# Tuning a nanobody against a methionine sulfoxide reductase

The target, peptide-methionine (R)-S-oxide reductase from Pseudomonadota: MALAQKIEKLVLSDKEWRMKLTEKQFKILRKEGTEKPWSSPLNDEKREGVYHCAGCDLALFTSEMKYDSGTGWPSFYTHIEDALETKLDFKLIVPRTEYHCARCGGHQGHVFKDGPEPTGQRWCNNGEALRFVPHEKG

The starting nanobody: QVQLVESGGGLVQPRGSLRLSCAASGFTSSVFFYSWYRQAPGKEREMVSTINIRGNRTNYSDSVKGRFTISRDNAKNTVYLHMNSLKPEDTAVYYCNAEDGTLYPWGQGTQVTVSS

Predicted starting complex, target first:
Amino acid sequence: MALAQKIEKLVLSDKEWRMKLTEKQFKILRKEGTEKPWSSPLNDEKREGVYHCAGCDLALFTSEMKYDSGTGWPSFYTHIEDALETKLDFKLIVPRTEYHCARCGGHQGHVFKDGPEPTGQRWCNNGEALRFVPHEKG
Amino acid sequence: QVQLVESGGGLVQPRGSLRLSCAASGFTSSVFFYSWYRQAPGKEREMVSTINIRGNRTNYSDSVKGRFTISRDNAKNTVYLHMNSLKPEDTAVYYCNAEDGTLYPWGQGTQVTVSS
């Protein structure tokens, strides 16, 4: 059951973020770094559960949204409503669509149009930017 | 209602010790992260210590490292700040903050005064 509350923004300084995040997390969430492909154990994560922002713990994806894209990064065909915001990213010659956590602004990855049904989208996420919370068997 | 209640502040002599407590109630899920902040008169609020959900990763600002210890008791939903070797510069209102993925409430604060 999701609460229908407006997401309150979490704004911290870089100094404060360095006290909350590991160095690896900081470089990705706050400085738009990208982990090496095939480096995240979440590539092989198959349990039912929820993927949260590693910076602020906002729920971003459920396990049902995850699929094996073969790219070496955790990939999702959609996201939890209102959990992400996007912007254009001009670092490459062809612009990409960057996305980040709607609460804390932590960089998560890029979204592409080469994904599976029903959305055709691939939300390509750094595993270091996520915390997986498995469902308890009920 | 989600609430944080700090306690344990007071007046202490230099090189003394205090133990702050912050009791959390009303959260529907485990608290993801606790932080202690402080704010002295005329100064910006600063984050002084943090602890993660498992309690196995802690951090401290340079100004308190080696003197303060943060801990949490998940059964009681309480976070502590053990402050040793206190200095007049530690005089401030101390606030706890908790996060559960949707909310990050603040306590009302507890005054710590280290006599000069």
């Amino acid at each position: 059951m999701a609460l229908a509350q407006k997401i309150e923004k979490l704004v911290l300084s870089d100094k404060e973020w360095r006290m909350k995040l590991t160095e690896k997390q900081f470089k990705i969430l706050r400085k738009e770094g990208t982990e090496k492909p095939w480096s995240s154990p979440l590539n092989d994560e198959k349990r039912e559960g929820v993927y949260h922002c590693a910076g602020c713990d906002l729920a971003l994806f459920t396990s049902e949204m995850k699929y094996d894209s073969g790219t070496g990064w955790p990939s999702f065909y959609t996201h939890i409503e209102d959990a992400l915001e996007t912007k254009l990213d001009f670092k490459l010659i062809v612009p990409r669509t960057e996305y980040h956590c709607a609460r804390c602004g932590g960089h998560q990855g890029h979204v592409f149009k080469d994904g599976p049904e029903p959305t055709g989208q691939r939300w390509c996420n750094n595993g270091e930017a996520l915390r997986f919370v498995p469902h308890e068997k009920g | 209602q989600v609430q944080l209640v700090e306690s344990g502040g007071g007046l202490v002599q230099p090189r003394g010790s205090l133990r702050l407590s912050c009791a959390a109630s009303g959260f529907t899920s485990s608290v993801f992260f606790y932080s202690w902040y402080r704010q002295a008169p005329g100064k910006e609020r600063e984050m002084v210590s943090t602890i993660n959900i498992r309690g196995n990763r802690t951090n401290y600002s340079d100004s308190v490292k080696g003197r303060f210890t943060i801990s949490r008791d998940n059964a009681k939903n309480t976070v502590y700040l053990h402050m040793n070797s206190l200095k007049p510069e530690d005089t401030a209102v101390y606030y706890c903050n908790a996060e559960d993925g949707t909310l990050y409430p603040w306590g009302q604060g507890t005054q710590v005064t280290v006599s000069s």

The site combined a helix carrying the target's E16, M19 and K20 with loop residues including L10, A54 to L58 and R103, plus R131 on a strand. Numbering runs sequentially along each chain, not by an antibody scheme. All structures here were predicted, and the changes in binding were computed from them rather than measured.

## 1. F33I and Y104F

Combining F33I in CDR1 with Y104F in CDR3 was predicted to impair binding severely. F33 had rested against the target's K20, and Y104 against its L10 and R103. The mutant lost a ring and a hydroxyl and could not be placed reliably, leaving the cause unclear.

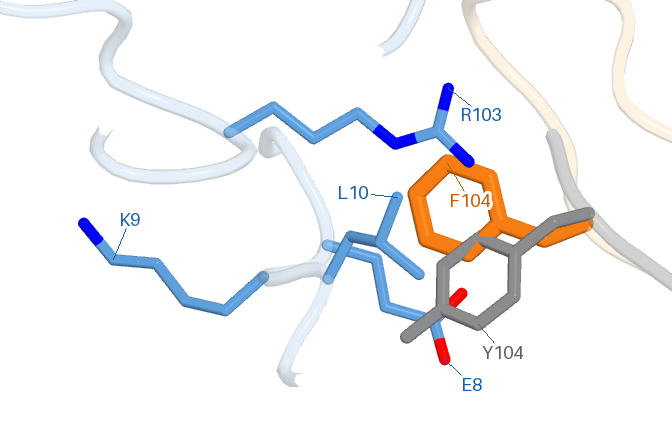
Y104F overlaid on the earlier pose near target L10 and R103, with the old side chain gray, the new one orange and target residues blue. Each close-up shows one of several predicted models, with close polar atoms joined by dashes; the discussion ignores those that don't recur across predictions.

## 2. T50R and Y104R

The modelled interface deteriorated sharply with T50R in CDR2 and Y104R. T50 had touched the target's M19 and hydrogen-bonded to its backbone. The nanobody now docked differently, R50 forming a salt bridge with target E64 and R104 lying against E64 and H135. Two long cations may have been unwelcome near the target's K20 and R103.

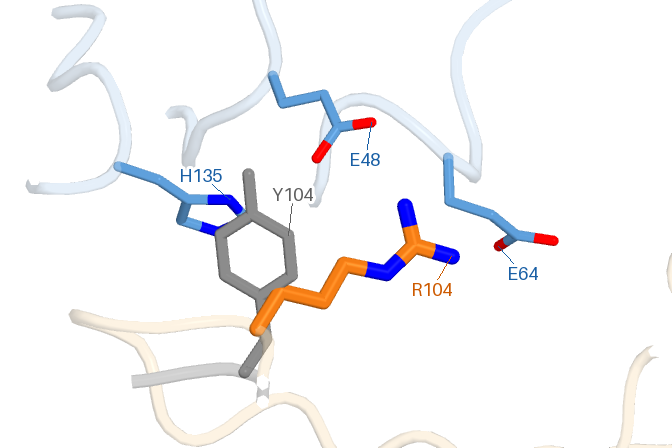
Y104R near target E48, E64 and H135, with the old binder overlaid on the new pose.

## 3. F32Y

F32Y in CDR1 was predicted to improve binding. The ring still lay against the target's C56, D57 and R131, while tyrosine added a hydrogen bond to the A54 backbone. Elsewhere, binder Y37 hydrogen-bonded to target E16, and binder E99 paired with target R103. This mutant became the baseline.

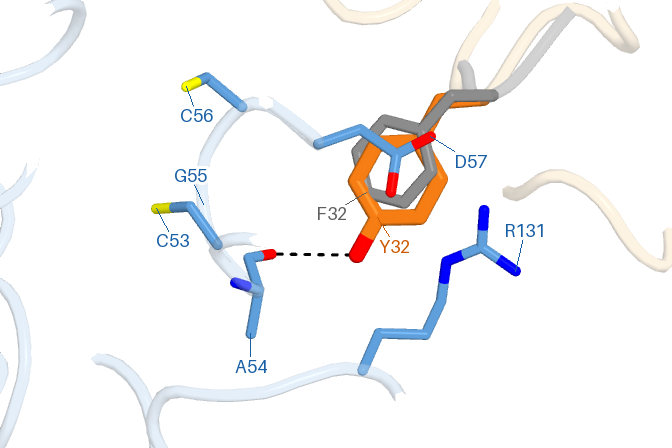
F32Y beside target A54, C56, D57 and R131.

## 4. Y32N and G101D

With Y32N and the CDR3 substitution G101D, the modelled interface deteriorated badly, and no dependable pose emerged. Asparagine probably could not replace the ring's broad contact with the target loop. Aspartate also added charge where glycine's backbone had bonded to target R103, so either could have contributed.

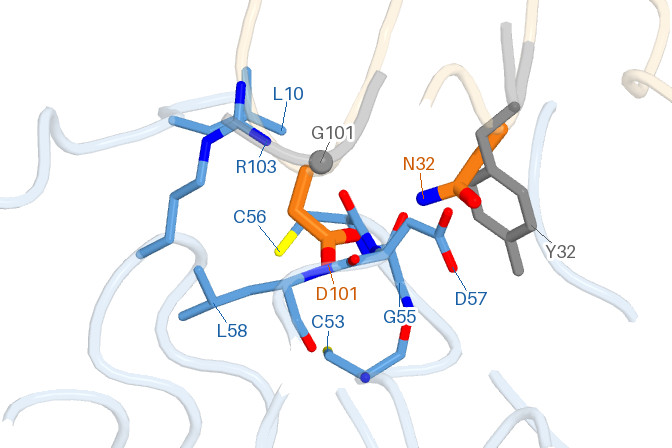
Y32N and G101D overlaid on the earlier pose near target C56, D57 and R103.

## 5. Y32D and F33Y

Y32D with F33Y was predicted to impair binding heavily. The model found no convincing placement. Plausibly, exchanging a ring for an acid beside the target's D57 cost packing and added repulsion, though the hydroxyl on Y33 was not tested separately.

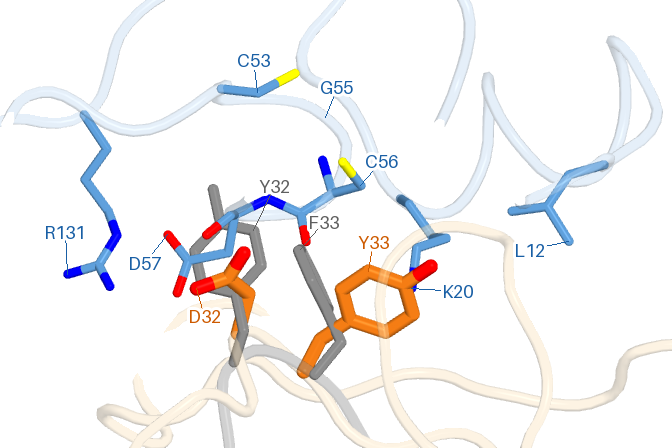
Y32D and F33Y overlaid on the earlier pose near target K20, D57 and R131.

## 6. R57F and E99D

The modelled interface improved with R57F in CDR2 and E99D in CDR3. Phenylalanine gave up arginine's hydrogen bond to the target's K20 backbone but packed against K20 and T22. The shorter D99 formed salt bridges with both K20 and R103, where E99 had paired only with R103. Either change could explain the gain, and both entered the baseline.

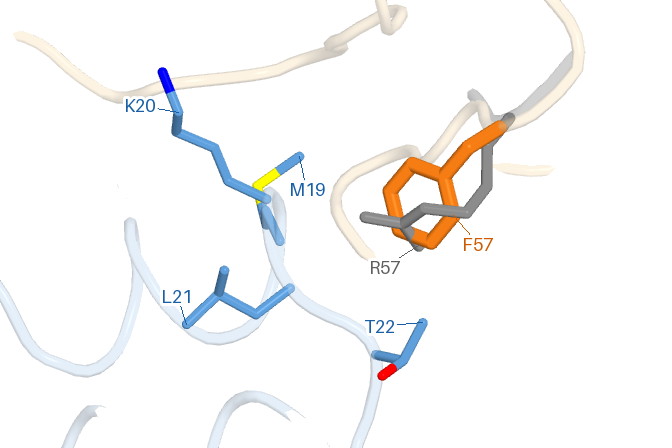
R57F beside target K20 and T22.

## 7. G101L

G101L was predicted to impair binding and was dropped. Leucine kept the backbone hydrogen bond to the target's R103 and added packing against L58 and R103. Those contacts do not explain the loss; perhaps the bulky, branched side chain strained CDR3.

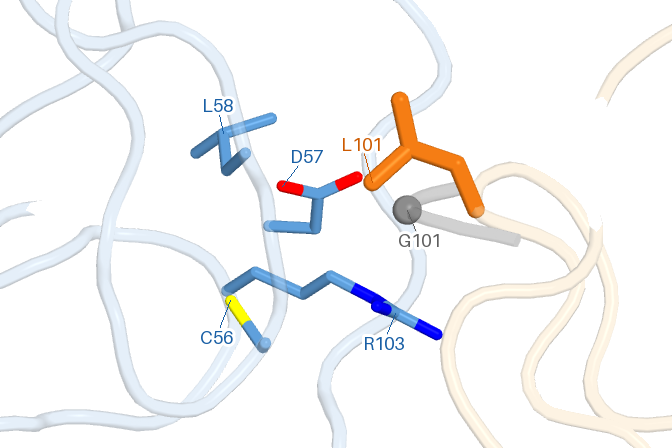
G101L beside target L58 and R103.

## 8. Y32F

Reverting with Y32F left predicted binding about the same. The hydrogen bond to target A54 vanished, while the ring stayed against C56, D57 and R131. In this background the ring seemed to matter more than its hydroxyl. The baseline kept tyrosine.

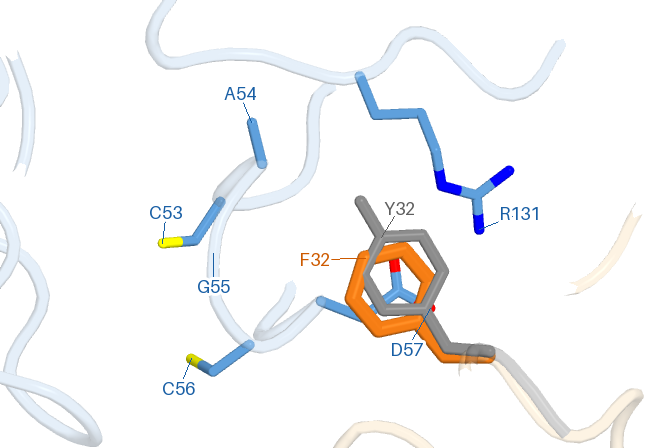
Y32F beside target A54, C56, D57 and R131.

## 9. T102D

T102D in CDR3 made little difference to the modelled interface and was not kept. Both side chains only grazed the target's R103, so the new acid gained no salt bridge. Neighbouring G101 lost its backbone bond to R103 without an evident penalty.

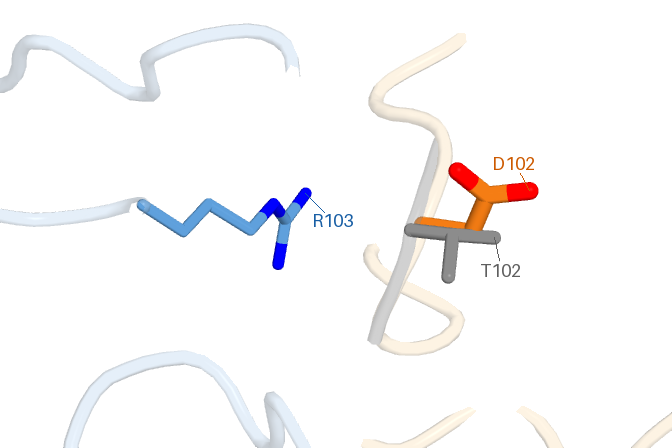
T102D near target R103.

## 10. T50V and D99L

T50V together with D99L was predicted to improve binding. Valine preserved threonine's packing against the target's M19 and K20 with a greasier side chain. Leucine traded both of aspartate's salt bridges for contact with target L10. Meanwhile, binder S35 hydrogen-bonded to K20, and the backbone of binder D100 to R103. Nonpolar packing with these new bonds apparently outweighed the lost charge pairs, and both substitutions joined the baseline.

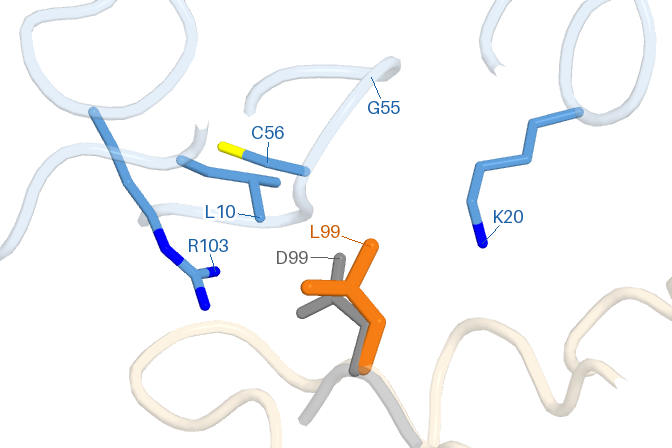
D99L among target L10, K20 and R103.

## 11. Y32V and F33I

Under Y32V and F33I, the modelled interface deteriorated greatly. V32 touched only the target's D57, losing A54, C56 and R131, and I33 scarcely reached K20. Binder L99 also came away from target L10. Branched hydrophobic residues seemed to lack the reach of the two rings.

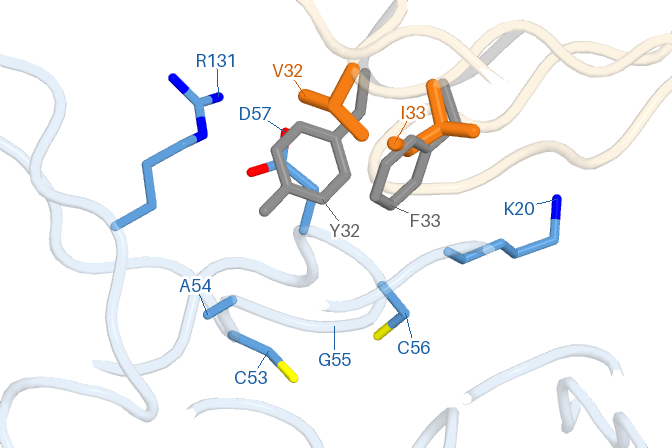
Y32V and F33I near target K20, C56, D57 and R131.

## 12. F57I and G101A

Predicted binding held roughly steady with F57I and G101A. Isoleucine lost phenylalanine's contact with the target's K20, alanine retained the backbone bond to R103, and binder L99 picked up target C56. The ring at binder position 57 looked dispensable, unless the changes offset each other. Neither was adopted.

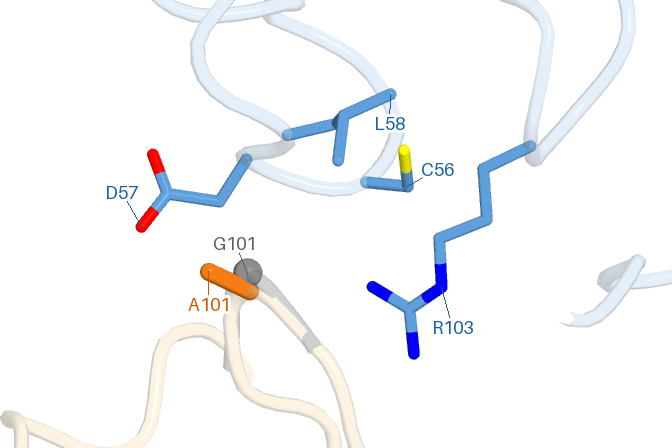
G101A near target L58 and R103.

## 13. Y32D and Y104W

Y32D paired with Y104W was predicted to impair binding drastically. D32 hardly met the target's D57, and W104 lost tyrosine's packing against target L10 and L12. Binder D100 and L103 also lost their backbone bonds to target R103. With CDR1 and CDR3 both loosened, neither substitution could be singled out.

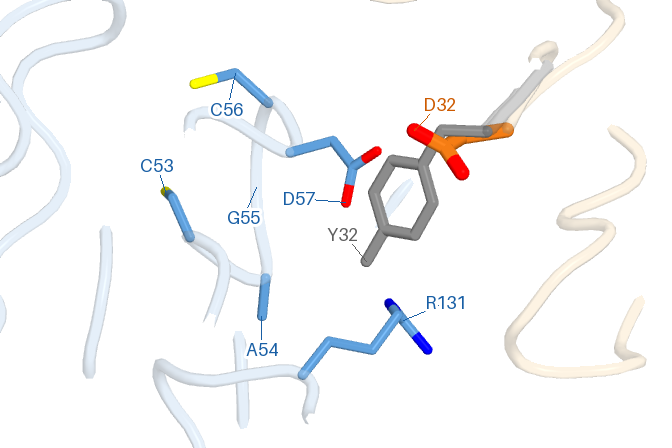
Y32D near target A54, C56, D57 and R131.

## 14. V50Q and L103E

The modelled interface deteriorated steeply on adding V50Q and, in CDR3, L103E. No trustworthy pose remained. Glutamine may have been too long and polar for valine's place against the target's M19 and K20, while glutamate might have unsettled the backbone that bonded to target R103.

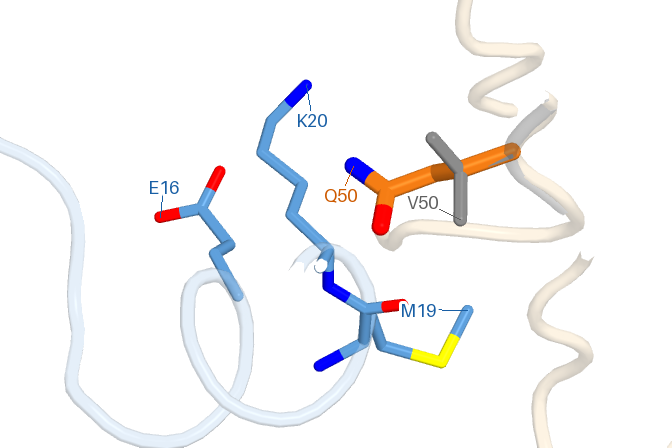
V50Q overlaid on the earlier pose near target E16, M19 and K20.

## 15. G101D

G101D alone left the modelled interface essentially unchanged and was not carried forward. Aspartate kept the backbone bond to the target's R103 and touched its D57. This tolerance points to Y32N as the likelier problem in mutant 4, although the baseline had changed since.

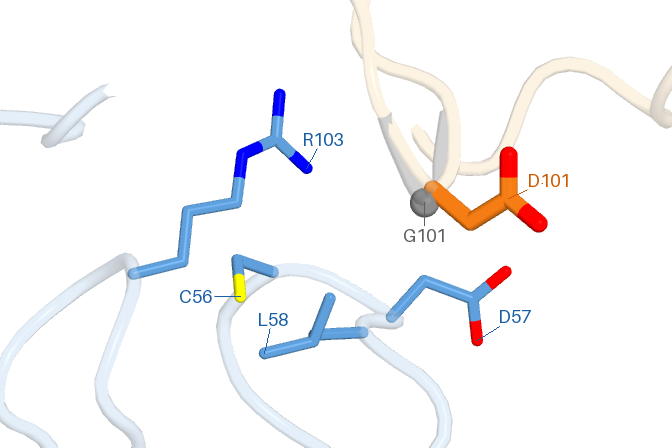
G101D beside target D57 and R103.

## 16. F33W and L99K

F33W with L99K was predicted to impair binding by a wide margin. Tryptophan reached the target's L10 and C56 as well as K20, but lysine only brushed L10. The pose shifted, pulling binder Y32 off target A54 and C56. Crowding by the larger ring, repulsion of the new charge, or both could have been responsible.

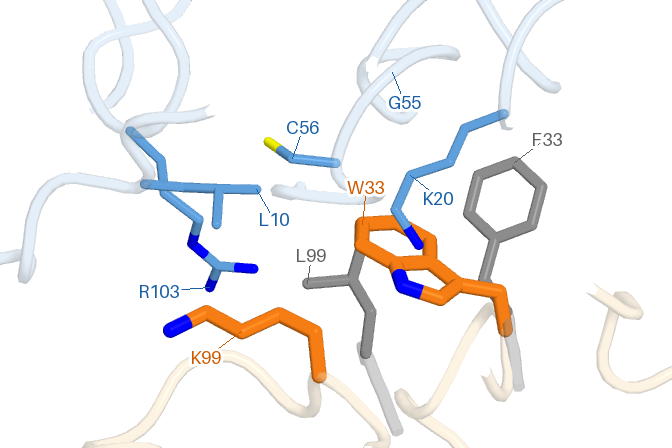
F33W and L99K among target L10, K20, C56 and R103.

## 17. L99R

L99R on its own made the modelled interface deteriorate severely, with no credible pose. Leucine had nestled against the target's L10, close to the positively charged K20 and R103. Since acids and leucine had both been accommodated here, arginine's charge and length were the likely obstacles.

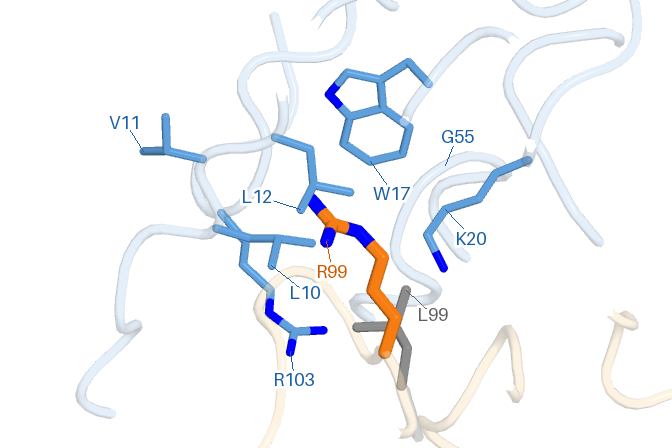
L99R overlaid on the earlier pose near target L10, K20 and R103.

## 18. V50D

V50D was predicted to impair binding profoundly, and the model could not settle on a pose. Valine had packed against the target's M19 and K20. Despite that nearby lysine, burying a carboxylate against methionine was probably too costly.

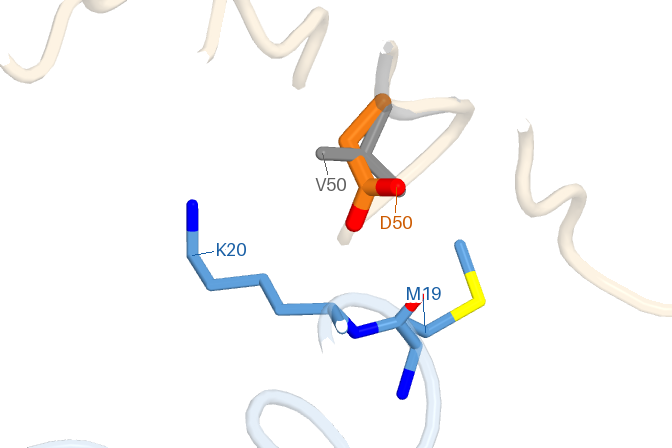
V50D overlaid on the earlier pose near target M19 and K20.

## What the target wants

The best design was mutant 10, carrying F32Y, T50V, R57F and E99L. It had a confidently modelled interface and was predicted to bind far better than the starting nanobody.

Its sequence: QVQLVESGGGLVQPRGSLRLSCAASGFTSSVYFYSWYRQAPGKEREMVSVINIRGNFTNYSDSVKGRFTISRDNAKNTVYLHMNSLKPEDTAVYYCNALDGTLYPWGQGTQVTVSS

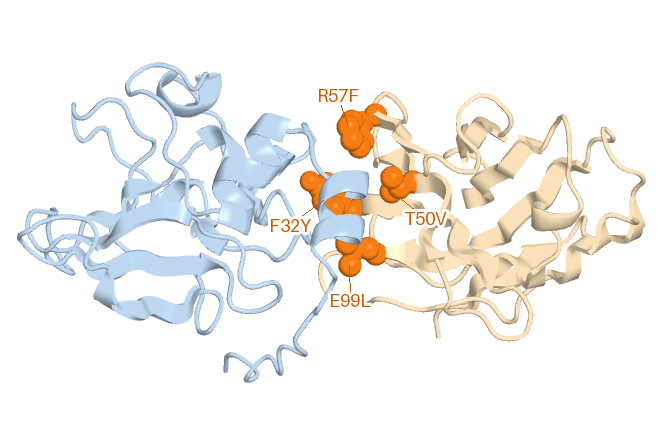
The final complex, with the target pale blue, the binder pale orange and side chains that differ from the start as orange spheres.

The predictions favor an aromatic ring at binder position 32, spread over the target's C56, D57 and R131. They also favor a small, uncharged residue such as valine at 50, against target M19 and K20, and leucine at 99, against target L10, though those two arrived together. Binder F33 and Y104 seem worth keeping, but were only ever changed in pairs.

Around that core, binder S35, Y37 and N59 supplied hydrogen bonds to the target's helix, and the CDR3 backbone held the target's R103. Binder positions 57 and 102 looked forgiving, and 101 accepted glycine, alanine or aspartate. The predictions argue against losing the ring at 32, charged or long polar residues at 50, positive charge at 99 and leucine at 101.